# Substitutions in a minibinder against a CENP-V/GFA domain-containing protein

Target, CENP-V/GFA domain-containing protein: MIKQVGDTQIREKHLASCHCGAVVLELYLPNGIVNPRRCNCSMCRRRGAIAASVPLAGLKILKGQDALRQYQFNTCTAKHFFCGNCGIYTHHQRRSNPAEFGYNLGCLEGVDPFLLGEIPVCDGVNHPSDHKATPTN

Starting binder: QLTLADILLEMDVSDPSVQAFIRNFVRNVGSPKAERLFRRLLATTDPAEKERLIEELAEYDDQDFQ

All structures and outcomes here were computed rather than measured, so each statement about binding is a prediction from a modeled interface.

## The loop after helix 1 and the N-terminus

The first design combined M11->Y and N24->H in the binder. For binding to the target, the pair was predicted to be detrimental. Loop residue M11 had rested against the target's L15, and N24, on helix 2, had hydrogen-bonded to the backbone of the target's H19. The variant had no reliable bound pose, and either substitution could have been responsible.

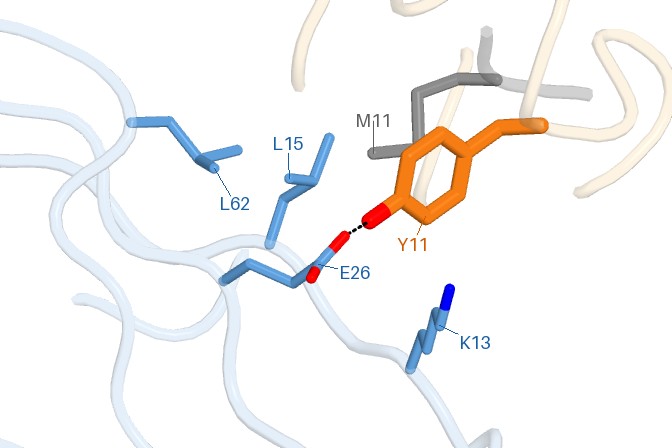
M11->Y near the target's K13, L15, E26 and L62, with the old side chain gray, the new one orange and target residues blue. These views use one predicted model apiece and draw its polar contacts as dashes; the text follows the consensus of the predictions, so the two can differ.

The next design carried Q1->G. Here the substitution lowered predicted binding. The binder's N-terminal glutamine had made a hydrogen bond to the backbone of the target's G64. With glycine the binder could not be placed with confidence, perhaps because a flexible terminus without a side chain held this edge poorly.

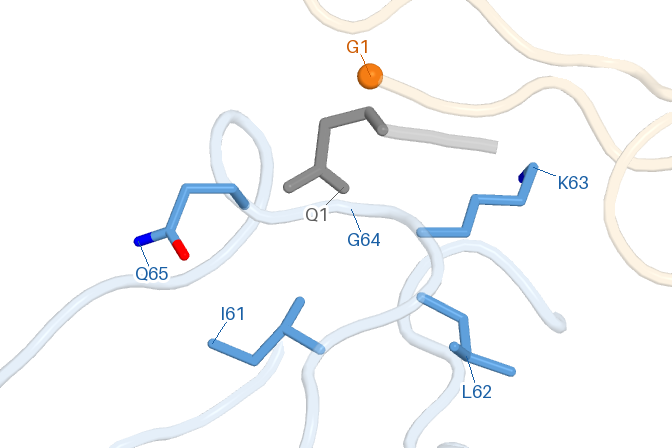
Q1->G beside the target's L62, K63, G64 and Q65.

M11->Y was then paired with E51->R. In terms of predicted binding, this was a large improvement over the starting design, and it became the running best. Y11 kept methionine's contact with the target's L15 and added a hydrogen bond to its E26, as suits a nonpolar ring tipped with a hydroxyl. Position 51, on helix 4, had no lasting target contact before or after, and the binder's S17 lost touch with the target's E109. Tyrosine was the likelier contributor, though it was not tested alone. In hindsight, the result cast suspicion on N24->H in the first design.

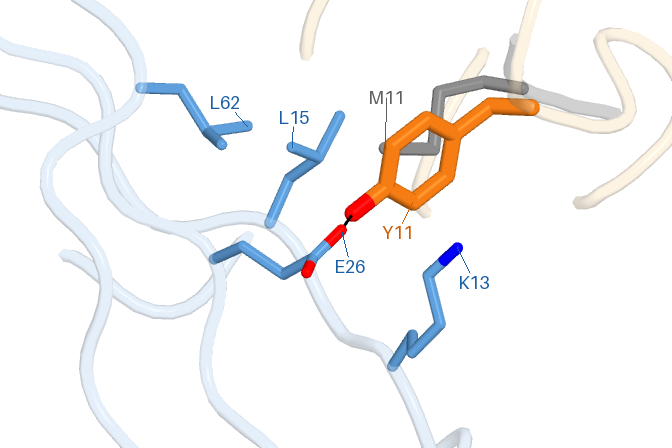
M11->Y with the target's K13, L15, E26 and L62.

## Helix 2 and the neighboring loops

F21->L was predicted to be strongly detrimental to binding. From helix 2, the binder's F21 had lain across the target's L15, S17, V24 and E109. Leucine gave no credible complex. Hydrophobicity alone was apparently insufficient, and this patch seemed to need the breadth of a flat ring.

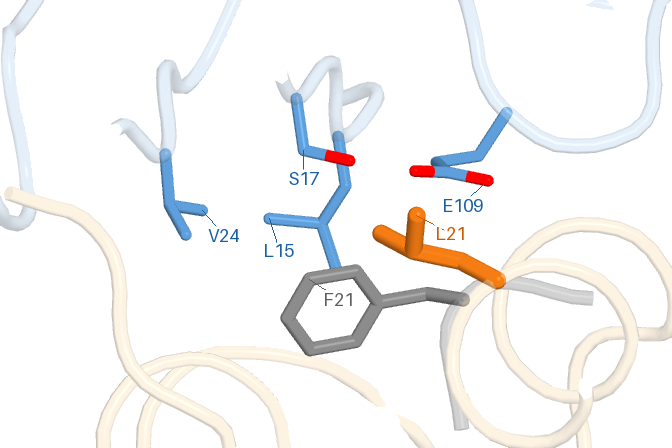
F21->L laid onto the earlier design's pose, near the target's L15, S17, V24 and E109.

Together, Q1->T and Y11->K lowered modeled binding sharply. In the running best, Q1 lay against the target's K63 and hydrogen-bonded to the backbone of G64 and Q65, while Y11 engaged the target's L15 and E26. Threonine has less reach than glutamine, and lysine, although opposite in charge to E26, lacks a ring to cover L15. The pose became uncertain, and the two effects could not be separated.

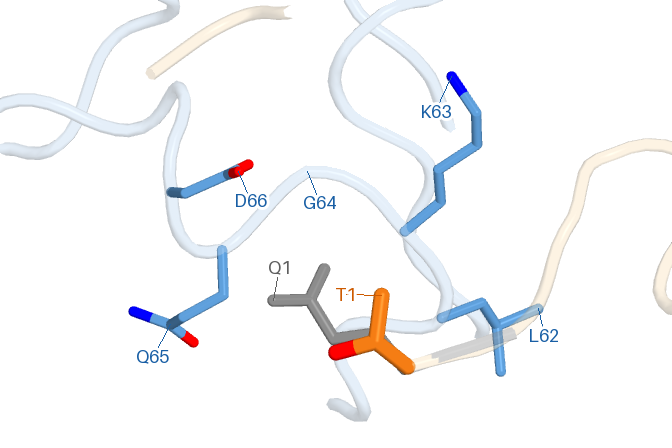
Q1->T beside the target's L62, K63, G64, Q65 and D66.

The design with D15->N and F21->G was a large step backward from the running best in predicted binding. The binder's loop residue D15 had formed a salt bridge with the target's R11, which neutral asparagine cannot reproduce. Glycine removed the ring that had covered the target's L15 and V24, and it also tends to loosen helices. Either change might explain why no dependable pose emerged.

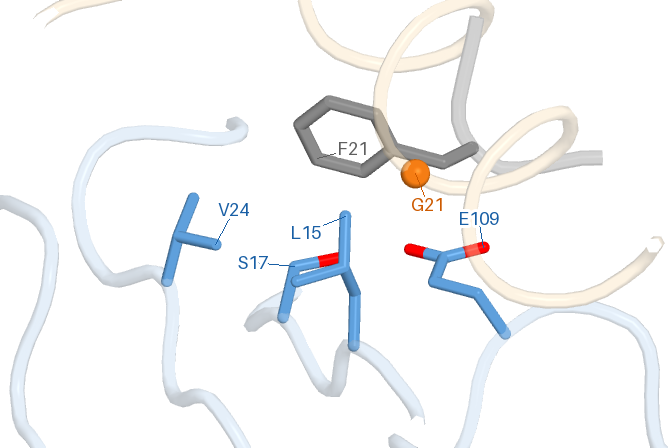
F21->G opposite the target's L15, S17, V24 and E109.

For binding to the target, Y11->M with L42->Q was computed to be highly detrimental. Restoring methionine removed the hydroxyl that had bonded to the target's E26. L42, on helix 3, had no regular target contact, but a polar replacement could have disturbed the binder's own fold. The binder's placement was unresolved. Since R51 was still present, the result fitted a role for Y11 without proving it.

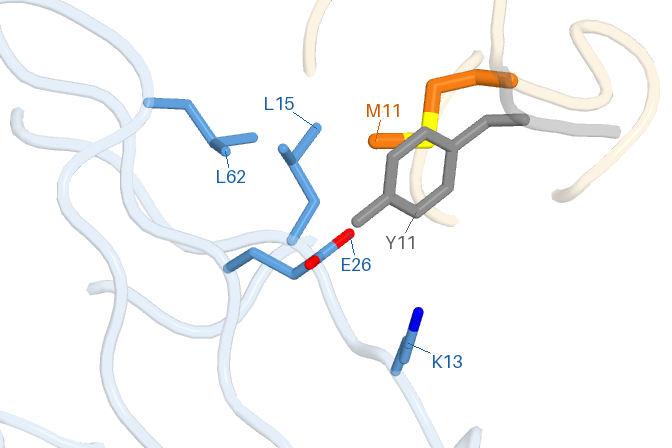
Y11->M near the target's K13, L15, E26 and L62.

Q1->S and F21->Q came next, and predicted binding fell steeply. Serine was probably too short to mimic Q1 along the target's K63 to Q65, and glutamine put a polar amide where F21 had covered the target's L15 and V24. No trustworthy pose was available to tell these explanations apart.

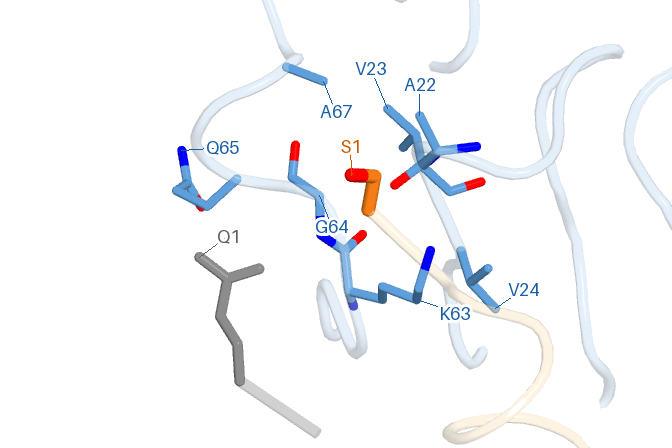
Q1->S laid onto the earlier design's pose, with target residues including V24, K63, G64 and Q65.

In modeled binding, F21->Y was a major step backward from the running best. The binder's Y21 still touched the target's S17, V24 and E109, and it gained a hydrogen bond to the backbone of the target's G21, but the contact with the target's L15 was gone. Accommodating the hydroxyl may have shifted the ring off that leucine, a cost the new bond apparently did not repay.

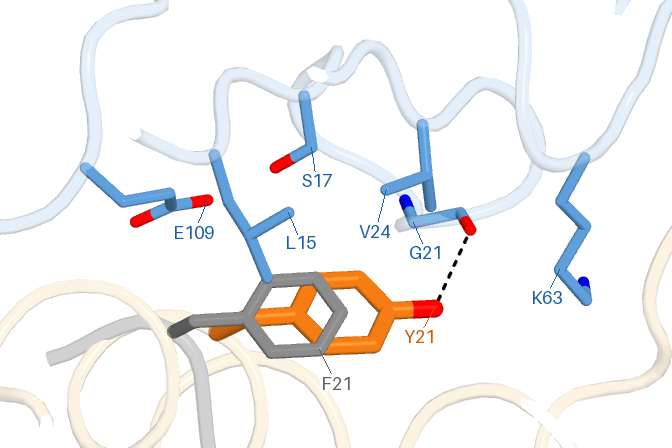
F21->Y among the target's L15, S17, G21, V24, K63 and E109.

N28->D was expected to be very detrimental to binding. The binder's N28, farther along helix 2, had hydrogen-bonded to the backbone of the target's H19, and the variant had no convincing pose. Aspartate is nearly the same shape as asparagine, but it is charged and lacks the amide's hydrogen-bond donor. The site plausibly required a neutral donor facing a backbone carbonyl.

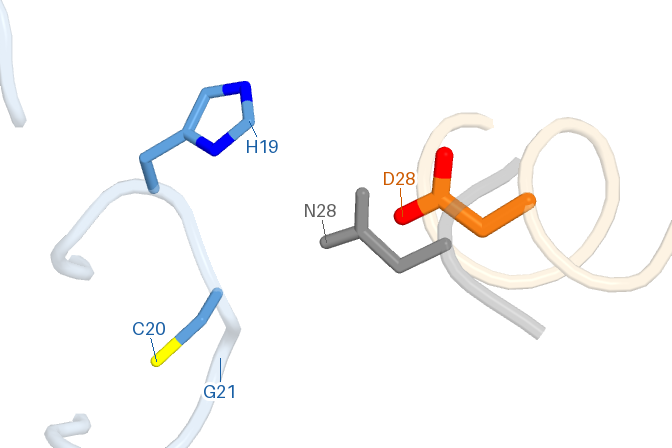
N28->D beside the target's H19, C20 and G21.

The combination of L2->R and F21->W greatly lowered predicted binding. The binder's L2, in the N-terminal loop, had bonded backbone to backbone with the target's L62. Arginine could in principle keep that bond, but it brought positive charge toward the target's K63. Tryptophan may have been too bulky for F21's place on the target's L15 and V24. Without a settled pose, neither idea could be checked.

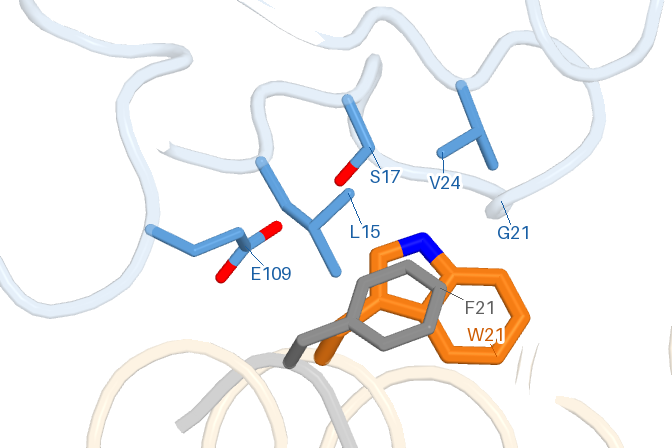
F21->W near the target's L15, S17, G21, V24 and E109.

With Q1->F and F21->I, computed binding was far behind the running best. Phenylalanine at the terminus had no polar group to offer the backbone of the target's G64 and Q65. Isoleucine, like leucine earlier, replaced the flat ring over the target's L15 and V24 with a smaller, branched group. The complex was poorly defined, and both substitutions remained suspect.

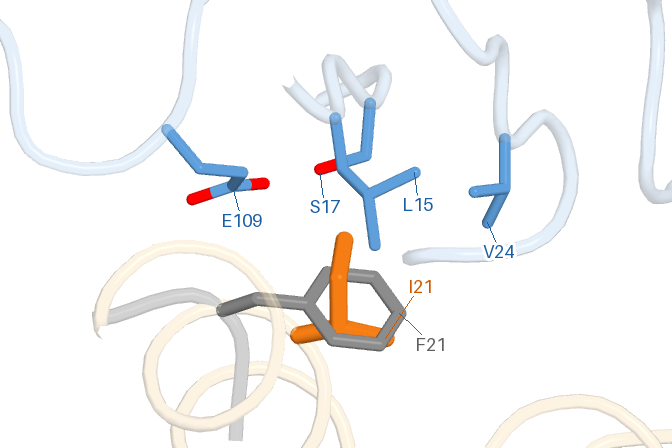
F21->I facing the target's L15, S17, V24 and E109.

## Helix 1, the N-terminus and helices 2 and 3

For binding to the target, D6->E with E10->D was predicted to be beneficial, and this design became the running best. Neither of these helix 1 positions had held a persistent target contact, and E6 still did not. D10, however, formed a salt bridge with the target's K13, despite lying near the like-charged E26. The shorter side chain may have positioned its carboxylate better for the lysine, though the gain could be assigned only to the pair.

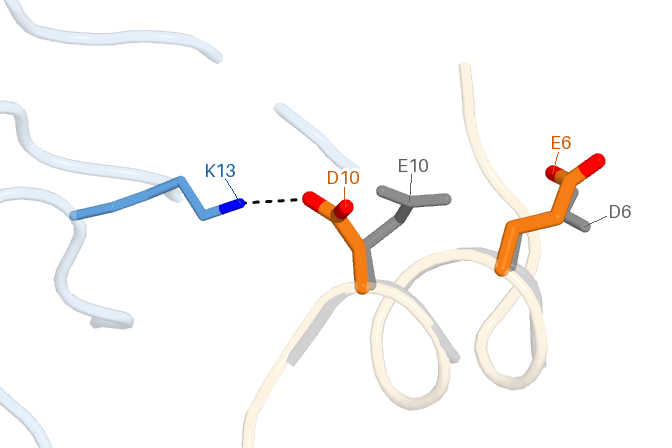
E10->D and D6->E, shown with the target's K13.

Q1->E together with N28->S lowered modeled binding. E1 only grazed the target's L62 to Q65, where Q1 had made packing contacts and hydrogen bonds. S28 no longer held the backbone of the target's H19, and the binder's unchanged N24 lost its bond there too. Glutamate lacks an amide donor and serine is short, so both sites probably suffered.

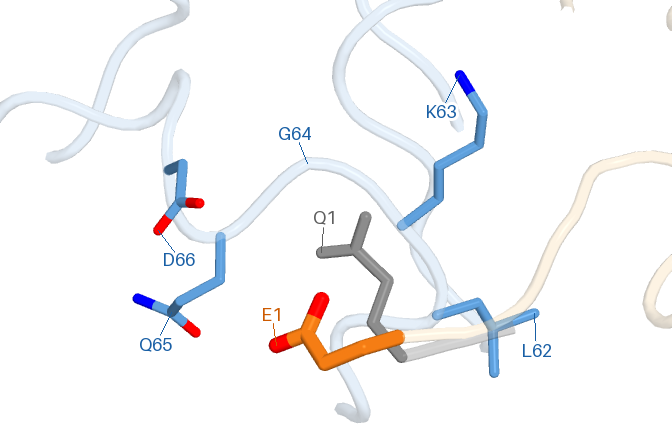
Q1->E beside the target's L62, K63, G64, Q65 and D66.

In terms of predicted binding, P16->Y with F21->M was a long step backward from the running best. The binder's P16 had no sustained target contact, although proline may have helped shape the start of helix 2. Flexible methionine was perhaps a poor stand-in for the rigid ring on the target's L15 and V24. The model found no clear way to seat this variant, leaving the cause open.

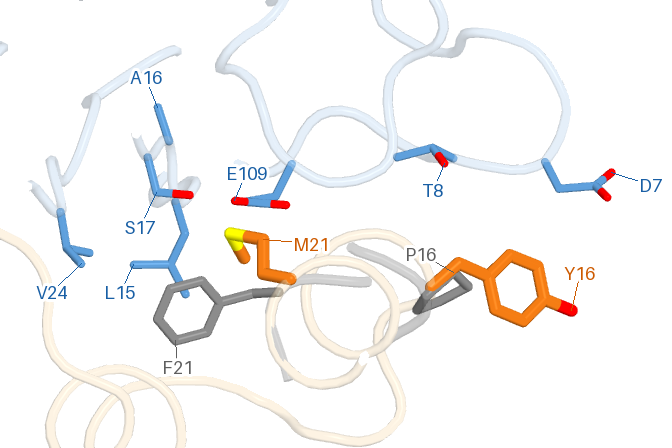
F21->M and P16->Y laid onto the earlier design's pose, with target residues including T8, L15, S17, V24 and E109.

K33->G was computed to be beneficial for binding and was carried forward in the new running best. Position 33, on the binder's helix 3, made no stable contact with the target as either lysine or glycine. The contacts did not explain the gain, which may have come indirectly from altered charge or backbone flexibility.

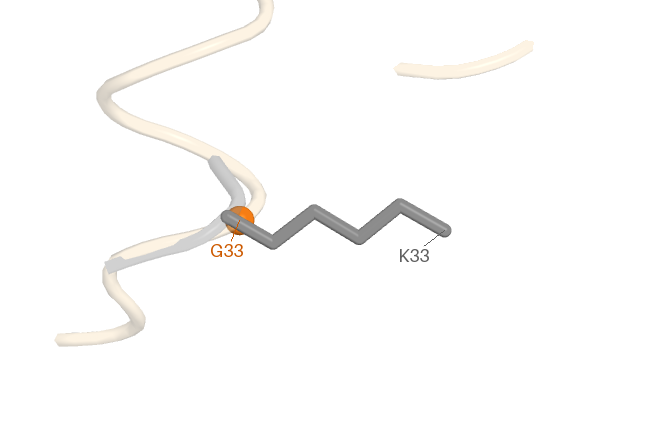
K33->G, with no target residue close enough to be drawn.

## The polar positions of helices 1 and 2 and the rim at position 20

Here A20->V kept predicted binding about steady, and the running best was unchanged. On helix 2, A20 had just brushed the target's E109 and G110. Valine settled against G110, and the binder's Y11 gained packing with the target's E26. Meanwhile, the binder's S17 lost contact with the target's H14, and N24 lost its bond to the target's H19 backbone. These gains and losses seemed to cancel.

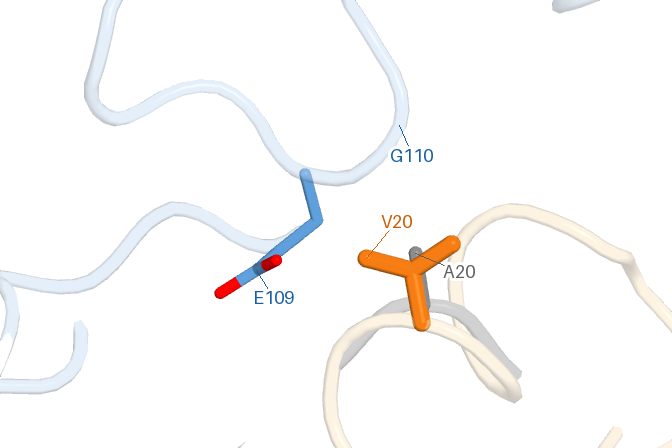
A20->V beside the target's E109 and G110.

The design carrying D10->W and N24->H fell far short of the running best in expected binding. D10 had engaged the target's K13 through both a salt bridge and a backbone hydrogen bond, and tryptophan removed the charge. Histidine again replaced the amide that had bonded to the target's H19 backbone. As in the earlier design containing H24, the pose was unreliable, which implicated histidine without isolating it.

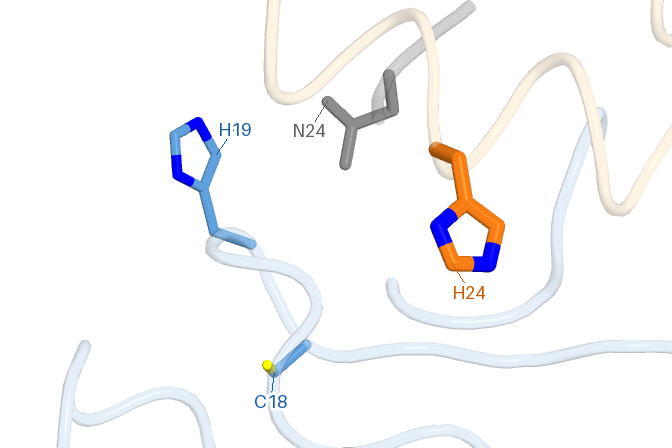
N24->H laid onto the earlier design's pose, near the target's C18 and H19.

For binding to the target, A20->E was predicted to be detrimental. Like valine, glutamate leaned on the target's G110, while the binder's S17 and N24 lost their respective contacts with the target's H14 and H19. This time nothing was gained at Y11. Repulsion from the target's nearby E109 could also explain why glutamate fared worse than valine.

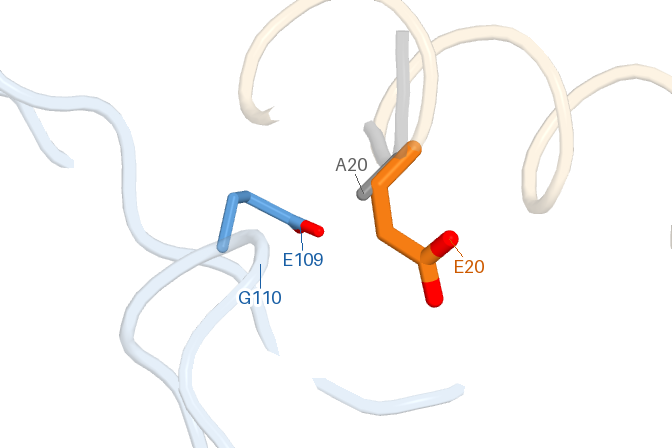
A20->E beside the target's E109 and G110.

## The overall interface

The best design overall carried D6->E, E10->D, M11->Y, K33->G and E51->R. It had a confidently modeled interface and was predicted to bind far better than the starting design.

Final binder: QLTLAEILLDYDVSDPSVQAFIRNFVRNVGSPGAERLFRRLLATTDPAEKRRLIEELAEYDDQDFQ

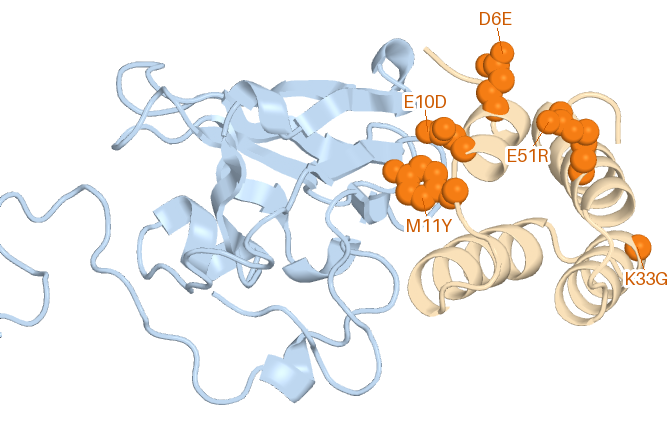
The whole final complex, with the target pale blue, the binder pale orange and side chains that differ from the start as orange spheres.

The predictions favored a nonpolar center over the target's L15 and V24, covered by the binder's F21 and I7, with I7 extending to the target's L62 and K63. Position 21 appeared to need phenylalanine in particular. Leucine and tyrosine each caused a large predicted loss alone, and every paired design that replaced F21 also fell far behind. At binder position 11, tyrosine was favored, lying on the target's K13 and L15 while bonding to E26.

Around that center, the predictions favored neutral amides facing the target's backbone: Q1 at G64 and Q65, N24 at H19, and N28 at H19 and C20. The binder's L2 added a main-chain bond to the target's L62. Acidic side chains suited the basic residues at the rim, with the binder's D10, D15 and D61 pairing with the target's K13, R11 and K63, respectively, although none was tested alone. Alanine or valine served at binder position 20, and the favorable glycine at 33 remained unexplained.

By these predictions, the changes to avoid were replacing F21, shortening Q1, putting an acid at position 20 or 28 and, less certainly, placing histidine at 24 or giving up Y11.